# Fitting an antibody to the aromatic and acidic surface of ribosome silencing factor

A surface that mixes exposed aromatic rings with carboxylates makes competing demands on a binder. The rings offer nonpolar area to bury, while the acids resist losing their water unless a polar partner replaces it. Bacterial ribosome silencing factor poses this problem to the antibody Fv studied here. All structures are modelled, so every effect on binding is a prediction rather than a measurement.

Target sequence: MGCKEYKSIKMTKTTNPKKISLMLVEELAEEVKLINVEKKITWTKNFIIATAQNKTHLRTLRESTKIWLKKNGLEGINPEGSEAESEWSLLDLGDTIIHLMTPAARDYWDIDGLVEECLIVYES

Starting Fv: VH: QVQLVQSGAEVKKPGSSVKVSCKASGGISSYGALSWVRQAPGQGLEWMGGILLFLGIANYAQKFQGRVTITADESSAYMELSSLRSEDTAVYYCATDEDDSSLINLDYWGQGTLVTVSS VL: DIQMTQSPSTLSASVGDRVTITCRASQNIYDYLAWYQQKPGKAPNLLIYKASTLHTGVPSRFSGSGSGTEFTLTISSLQPDDLATYYCQQNYSRDTFGQGTKVEVK

Predicted starting complex, target first:
């Protein structure tokens, strides 16, 4: 189990994670993957992993995702995440966790390796 | 402000294992990272590995791959080093990396745990 | 593994001197470099991160510069309190420390 705070306070709501993945691609995120993680992770269904070009682009991707949630009737979901100086921004949507990362963060922590045996639902 | 308190000094025989604990006051952040760094007597700092606390993903220095295991629960992180040798005698530090510094740096350090390996 | 080489290994300087410590990476680490100060018998303290950003509470006489493979820690006017060993650290990929620079105040 990864995060105790996530399990205690998150509101679970069905999202359309493929549409979020496609929005991230349109916002120029790279190496976007939508992965069903139920084989490895018990407290969520999907990871979306996306690479921002830098910390500024990561902030923009985070804001674009929040705007997308509002436009799609999901404004009640309050994704947790660090402020904009992070190399890794996490957005917790309940059934889907979005990982927005700089290239350095993605290589350093190798989150792709954590879920490598899981089903890739979409890959850009 | 995070305060890290480590378990006490240990004396171990070659071939055995040691598990050092590191407790964070107020619990461990969902987005923080924690590293283990050791320092042999009179020597420099040596990063052993770290853990991304939210996901439980550990990353290890190649030198220690296969001998070190880094884990965490809600209040503490642990470093277990197996197949101990005399050259593993060192002070072992835990140090944390807050949310905004997941790839930046080790802001807060524990007091250190002396592990002595001798026959 | 990315190797970090510091120079000099030891340095002796007078109070008020400008002190420069150099750190070289074996490959491009961009600006993913930190500097630490360690006083005898104590845990290290963060001085500078992201090559040039001064950590909270660190005196302004400390500064960092560089990117890519060459980095410098500068103490503009050495003080007696700066007796310590200084380490650079890359955190671009599987952190590594330089071997340290011991600064002695004369």
């Amino acid at each position: 189990m990864g995060c105790k705070e996530y399990k205690s306070i998150k509101m679970t709501k069905t999202t359309n994670p493929k549409k979020i993945s496609l929005m991230l691609v349109e916002e120029l995120a790279e190496e976007v993957k939508l992965i069903n993680v139920e084989k490895k992770i018990t407290w969520t269904k999907n990871f979306i992993i996306a690479t921002a070009q830098n910390k500024t682009h990561l902030r923009t991707l985070r804001e674009s995702t929040k705007i997308w949630l509002k436009k799609n009737g999901l404004e009640g979901i309050n994704p947790e995440g660090s402020e904009a100086e992070s190399e890794w921004s996490l957005l917790d949507l309940g059934d889907t966790i979005i990982h927005l990362m700089t290239p350095a963060a993605r290589d350093y922590w190798d989150i792709d390796g954590l879920v490598e045996e899981c089903l890739i639902v979409y890959e850009s | 402000q995070v305060q890290l308190v480590q378990s006490g000094a240990e004396v171990k025989k070659p071939g055995s294992s040691v598990k050092v604990s590191c407790k964070a006051s107020g619990g461990i952040s969902s987005y923080g990272a924690l590293s283990w760094v050791r320092q042999a007597p009179g020597q420099g700092l040596e990063w052993m590995g770290g853990i991304l606390l939210f996901l439980g993903i550990a990353n290890y220095a190649q030198k220690f791959q296969g001998r070190v295991t880094i884990t965490a629960d809600e209040s503490s992180a642990y470093m277990e080093l197996s197949s101990l040798r005399s050259e593993d005698t060192a002070v072992y530090y835990c140090a944390t990396d807050e949310d905004d510094s997941s790839l930046i740096n080790l802001d807060y350090w524990g007091q250190g745990t002396l592990v002595t390996v001798s026959s | 593994d990315i190797q970090m080489t510091q120079s000099p290994s030891t340095l002796s300087a007078s109070v008020g001197d400008r002190v420069t410590i150099t750190c070289r990476a074996s490959q491009n680490i961009y600006d993913y470099l930190a500097w630490y100060q360690q006083k005898p018998g104590k845990a290290p303290n963060l001085l500078i991160y992201k090559a040039s950003t001064l950590h909270t509470g660190v005196p302004s006489r400390f500064s960092g510069s560089g990117s890519g493979t060459e980095f410098t820690l500068t103490i503009s006017s050495l003080q007696p309190d700066d007796l310590a060993t200084y380490y650079c650290q890359q955190n671009y990929s599987r952190d590594t420390f330089g071997q340290g620079t011991k600064v002695e105040v004369k």

The prefixes H: and L: mark the binder's heavy and light chains, and unprefixed residues belong to the target. Numbering is sequential along each chain and follows no antibody convention.

Initially, H:L52, H:F54, H:L55 and H:I57 of CDR-H2 cover a patch that includes W43, W88, L90, W109 and I111, while the light chain meets E87, A104 and Y108. Each design is built on, and compared with, the best one so far, called the template.

## H:D100L

H:D100, in CDR-H3, only grazes E83 and S86. In the leucine variant, predicted recognition of the target is better, and this design becomes the template. H:L100 rests against E80, G81 and W88, although H:L55 leaves H99. The gain probably comes from removing a negative charge near target acids while covering an indole ring.

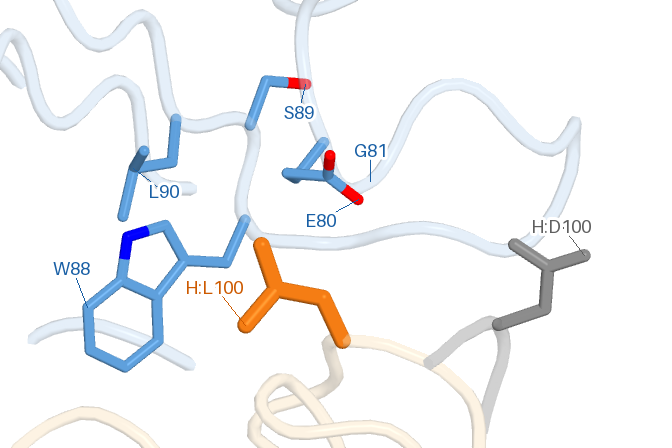
H:D100L beside E80, G81 and W88, with the old binder overlaid on the new pose, the old side chain gray, the new one orange and target residues blue. These views use one predicted model apiece and draw its polar contacts as dashes; a bond that most other predictions lack is treated as absent in the text.

## L:S93D

L:S93, in CDR-L3, makes glancing contact with Y108. With aspartate here, the binder is predicted to hold the target far more loosely. No reliable pose emerges, so contacts cannot explain the loss, though a carboxylate may be costly to desolvate beside the ring.

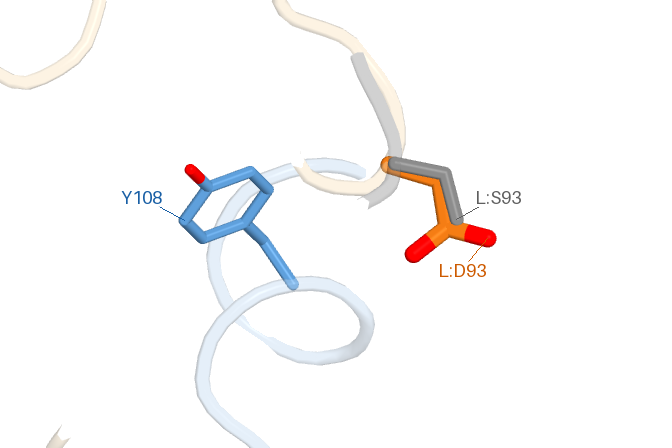
L:S93D next to target Y108.

## H:F54D and H:S102I

H:F54 lies against W88 and L90, while H:S102 in CDR-H3 has no stable partner. As long as both mutations are included, the binder is expected to fall far short of the template. Its placement is uncertain. Putting a charge on a nonpolar patch is a plausible cause, but neither mutation is isolated.

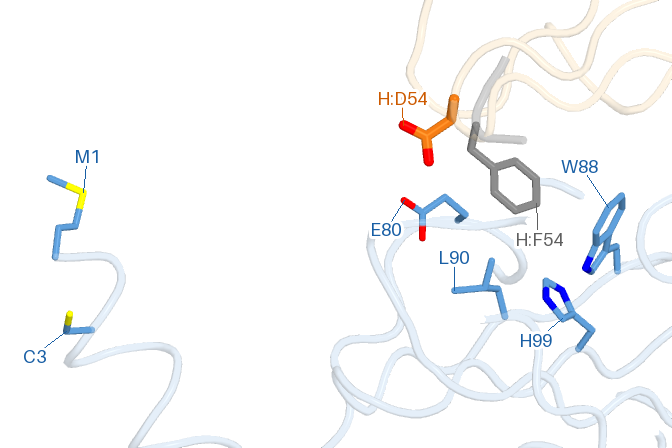
H:F54D with target W88, L90 and H99.

## L:Y32W

L:Y32, in CDR-L1, hydrogen-bonds to E87 and packs against E87 and A104. With tryptophan, the modelled association seems to deteriorate sharply, leaving no dependable pose. The bulkier indole lacks tyrosine's hydroxyl and may be unable to reproduce its fit against the glutamate.

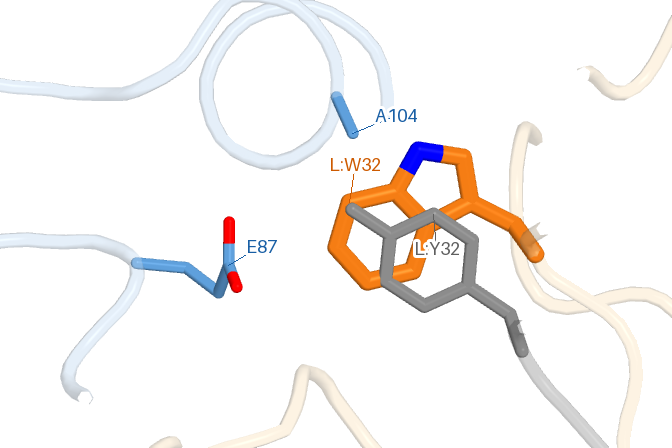
L:Y32W with target E87 and A104.

## H:D99E and H:S101G

Neither H:D99 nor H:S101, both in CDR-H3, touches the target consistently. When glutamate and glycine are introduced, the predicted complex is tighter, and both pass into the template. H:G101 brushes W88, and H:E99 sits near the similarly charged E83. These contacts do not explain the gain, which might reflect a change in loop conformation.

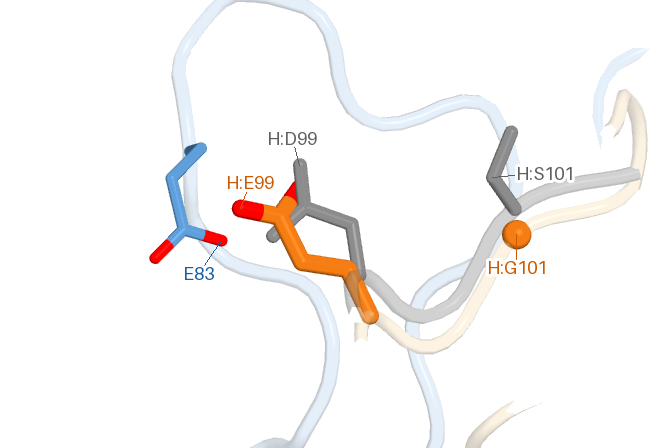
H:D99E and H:S101G near target E83.

## H:S102Y

H:S102 still lacks a steady contact. In the tyrosine variant, computed recognition is poorer. H:Y102 packs against W88 and W109 and makes a backbone hydrogen bond with W109, but H:Y31 and H:L100 both lose E80, the former picking up P79. The new ring appears to win its contacts at its neighbours' expense.

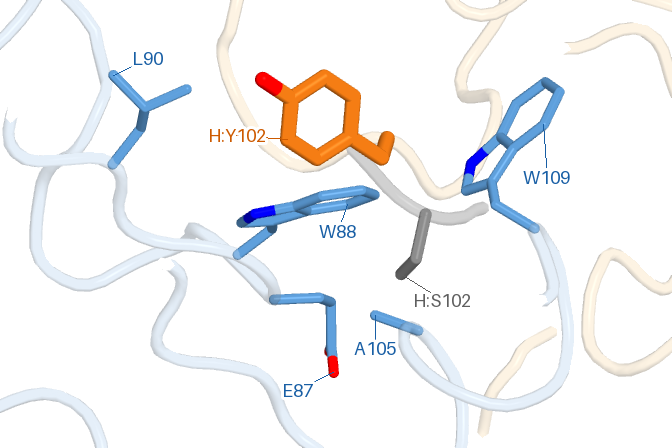
H:S102Y with target E87, W88 and W109.

## H:G56P and L:Y32D

H:G56 in CDR-H2 has no regular partner, whereas L:Y32 engages E87 and A104. Given proline and aspartate at these positions, the binder is predicted to bind much more loosely. H:P56 skims G2 and L114. L:D32 forms a salt bridge with K55 but lies near E87, which H:L103 no longer touches. Repulsion and loss of the phenol may outweigh the bridge, and proline could also strain its loop.

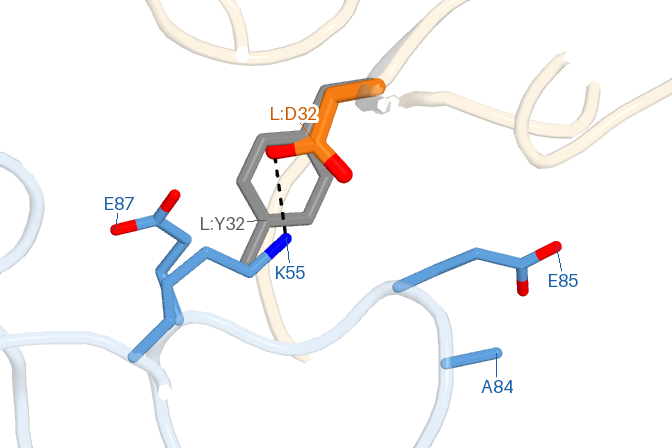
L:Y32D with target K55, E85 and E87, the old binder overlaid on the new pose.

## H:Y31R and H:G56R

H:Y31, in CDR-H1, contacts K4, E80 and L90, while H:G56 remains unengaged. With both arginines included, the binder is expected to underperform the template. H:R31 forms a salt bridge with E80 but gives up K4 and L90. H:R56 finds no partner, and H:L103 loses E87. An added ion pair may be poor compensation for aromatic packing, although either mutation could be responsible.

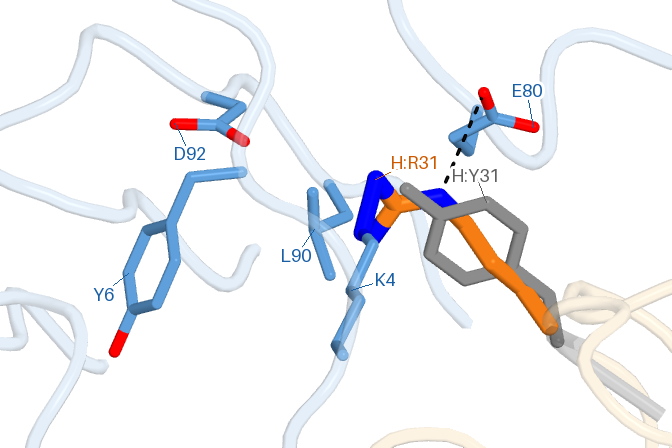
H:Y31R with target K4, E80 and L90.

## H:F54W

In the current template, H:F54 nestles against Y6, L90 and H99. With tryptophan, the predicted association seems to deteriorate. H:W54 reaches W43, W88, L90 and H99, and its backbone hydrogen-bonds to that of C3. The contacts offer no clear reason for the loss; perhaps the larger ring fits only with strain.

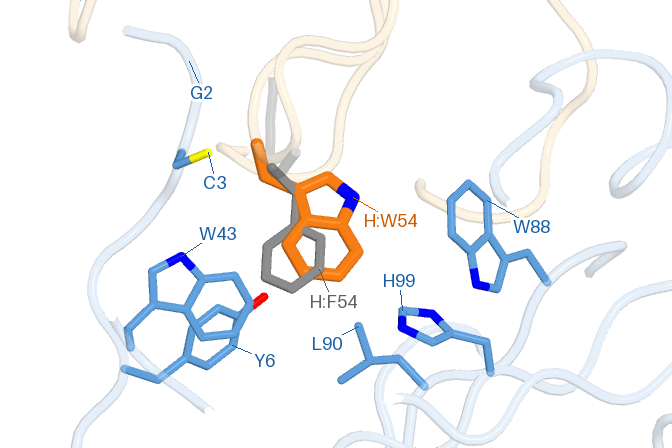
H:F54W among target C3, W43, W88, L90 and H99.

## H:I57L and H:S102Y

H:I57 lies against W109, I111 and L114, and H:S102 has no lasting contact. When leucine and tyrosine are introduced, the modelled complex is much weaker. H:L57 keeps the same partners, H:Y102 only grazes W109, and H:I104 loses Y108. Since H:S102Y alone costs less on this template, the altered branching at H:57 may add to the penalty.

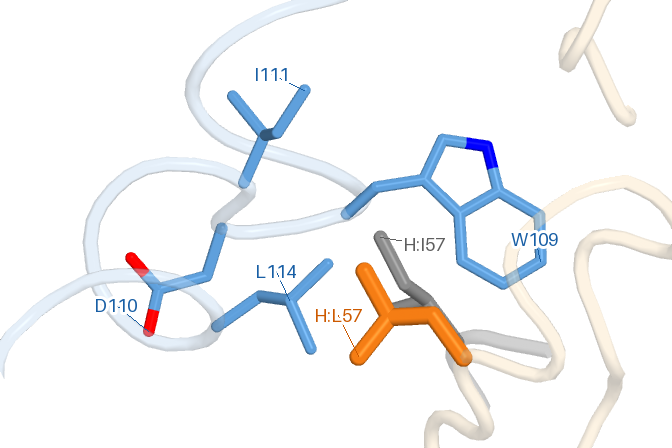
H:I57L with target W109, I111 and L114.

## H:L34V and L:Y92L

H:L34 in CDR-H1 makes no consistent contact, and L:Y92 in CDR-L3 rests on A104. In the double variant, predicted recognition is better, and it becomes the template. H:V34 meets M1, H:S30 gains C3, and L:L92 lightly touches A104 and Y108. The smaller side chains may let the target's N-terminus settle against CDR-H1, but their contributions cannot be separated.

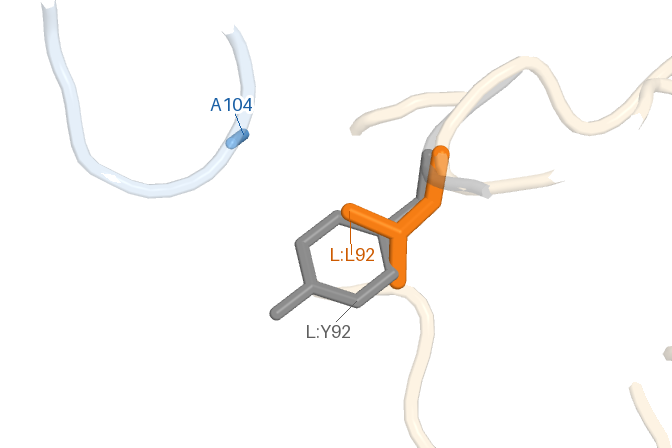
L:Y92L beside target A104.

## H:S30Y and L:D95F

H:S30, in CDR-H1, shares a backbone hydrogen bond with G2 and contacts C3 and K4. L:D95, in CDR-L3, both packs against and hydrogen-bonds to Y108. As long as it carries these mutations, the binder is expected to trail the template badly. H:Y30 moves to Y6, and L:F95 retains Y108 without the hydrogen bond. H:F54 also loses H99, and H:L103 exchanges A104 for W109. Depriving Y108 of a polar partner may be part of the cost.

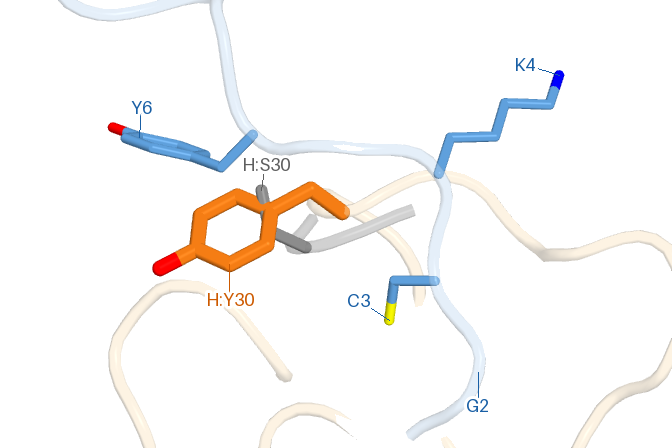
H:S30Y with target G2, C3, K4 and Y6.

## H:Y31L and L:Y32I

H:Y31 covers E80 and L90, and L:Y32 holds E87 and A104. With both tyrosines made aliphatic, the computed association seems to deteriorate greatly. No pose is trustworthy, but isoleucine's side chain cannot donate a hydrogen bond to E87, which plausibly contributes.

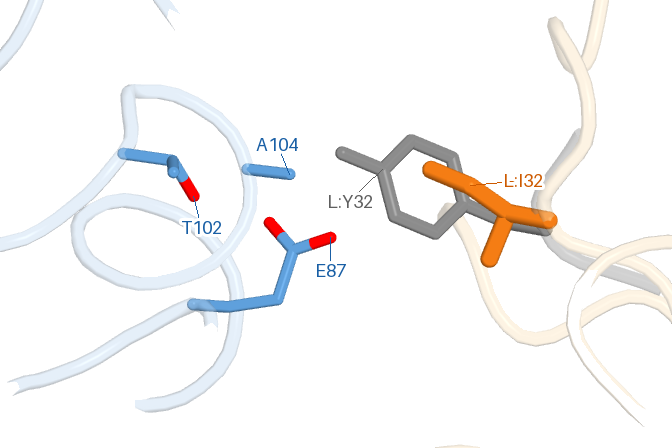
L:Y32I with target E87, T102 and A104, the variant overlaid on the earlier design's pose.

## H:L52Y and H:G101A

H:L52 sits against W88 and W109, and H:G101 just reaches W88. When both are enlarged, the predicted complex is far weaker. H:Y52 keeps the tryptophans and H:L55 gains W43, but H:A101 has no steady contact. H:S30 loses its packing against C3 and K4, and H:V34 loses M1. Extra bulk at either position may shift the binder away from the target's N-terminus.

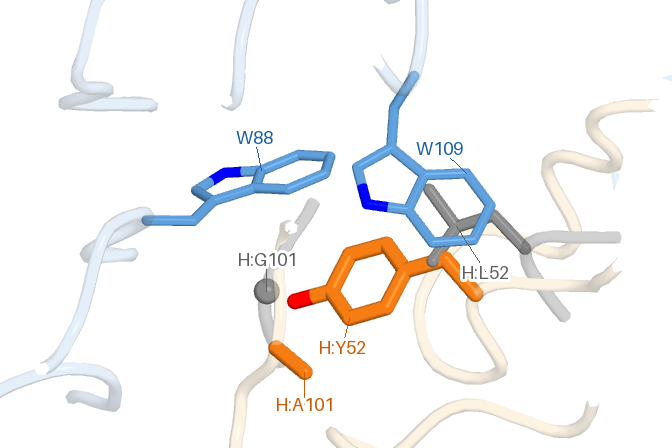
H:L52Y and H:G101A with target W88 and W109.

## H:F54H and H:N59Y

H:F54 now contacts W43, L90 and H99, while H:N59, also in CDR-H2, hydrogen-bonds to the backbone of Y108. In this variant, modelled recognition is much poorer, and the binder cannot be placed with confidence. A more polar ring on the hydrophobic patch and removal of the asparagine amide are both possible causes.

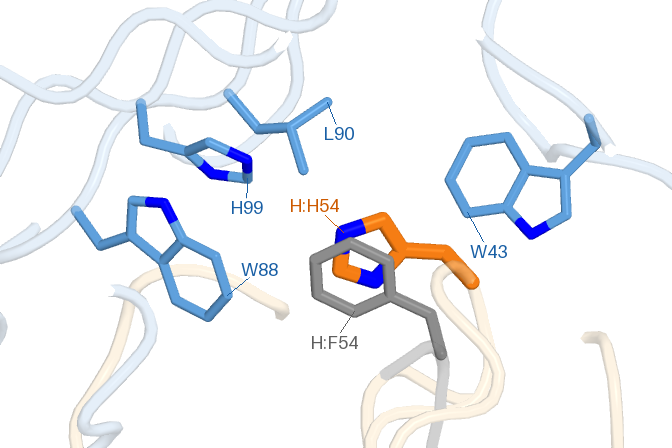
H:F54H with target W43, W88, L90 and H99.

## H:L53D and H:F54Y

H:L53, in CDR-H2, touches M1, and H:F54 lies against W43, L90 and H99. With aspartate and tyrosine here, the binder is predicted to bind more loosely. H:D53 forms a salt bridge with K4, which also gains a backbone hydrogen bond with H:D73. H:Y54 keeps its predecessor's partners and adds packing and a backbone hydrogen bond with Y6. However, H:I28 loses M1, and H:S30 no longer packs against C3 and K4, suggesting that the new polar contacts displace a better arrangement.

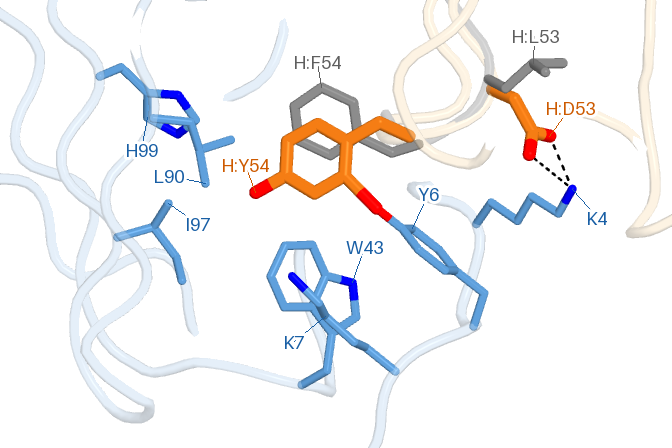
H:L53D and H:F54Y with target K4, Y6, W43, L90 and H99.

## H:S30D

H:S30 pairs its backbone with that of G2 and lies against C3 and K4. With aspartate here, the binder is predicted to bind about as well as the template, which is retained. H:D30 only brushes Y6, and H:V34 loses M1. These N-terminal contacts may therefore be worth little by themselves, which tempers the earlier explanations that rely on them.

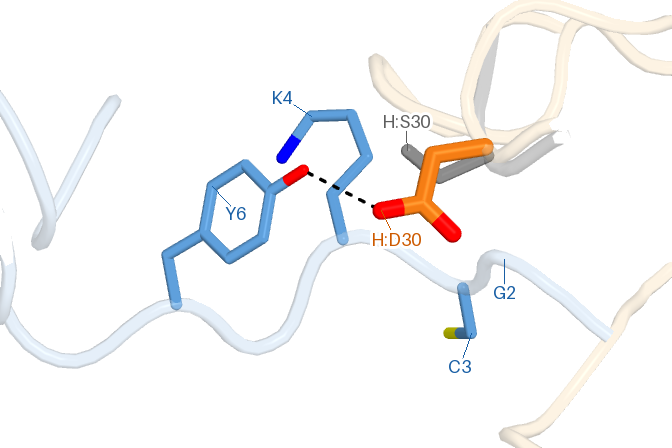
H:S30D with target G2, C3, K4 and Y6.

## The resulting design and the target's preferences

The best design combines H:L34V, H:D99E, H:D100L, H:S101G and L:Y92L. It is predicted to bind far better than the starting Fv, and its interface is modelled with confidence.

Final Fv: VH: QVQLVQSGAEVKKPGSSVKVSCKASGGISSYGAVSWVRQAPGQGLEWMGGILLFLGIANYAQKFQGRVTITADESSAYMELSSLRSEDTAVYYCATDEELGSLINLDYWGQGTLVTVSS VL: DIQMTQSPSTLSASVGDRVTITCRASQNIYDYLAWYQQKPGKAPNLLIYKASTLHTGVPSRFSGSGSGTEFTLTISSLQPDDLATYYCQQNLSRDTFGQGTKVEVK

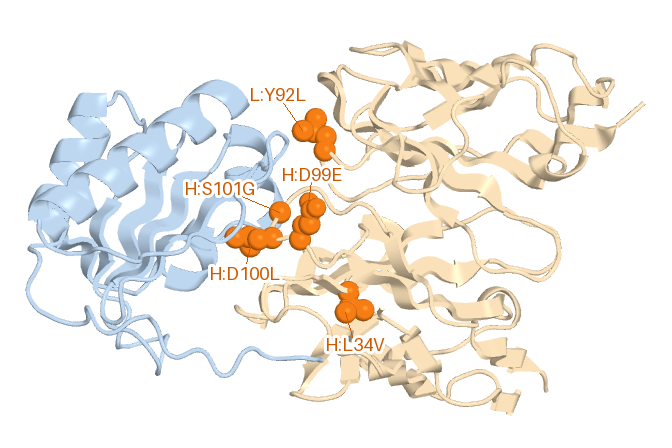
The final complex, with the target pale blue, the binder pale orange and the side chains that differ from the start as orange spheres.

The predictions favor a hydrophobic centre of closely matched size. H:L52, H:F54, H:L55 and H:I57 cover the surface around W43, W88, L90, W109 and L114. H:L100 extends that cover and is the only gain attributable to a single mutation. Phenylalanine remains preferred at H:54, although only tryptophan is tested there alone. Glutamate at H:99 with glycine at H:101, and valine at H:34 with leucine at L:92, are supported only as pairs.

Around this centre, the predictions favor keeping polar partners: tyrosine at L:32 for E87 and, on the weaker evidence of paired mutations, asparagine at H:59 and aspartate at L:95 for Y108. Similar evidence supports tyrosine at H:31. They disfavor aspartate at L:93 and larger rings near the target's tryptophans, as in H:F54W and H:S102Y. On this surface, a new salt bridge or aromatic contact is unlikely to improve predicted binding if it disturbs the packing already in place.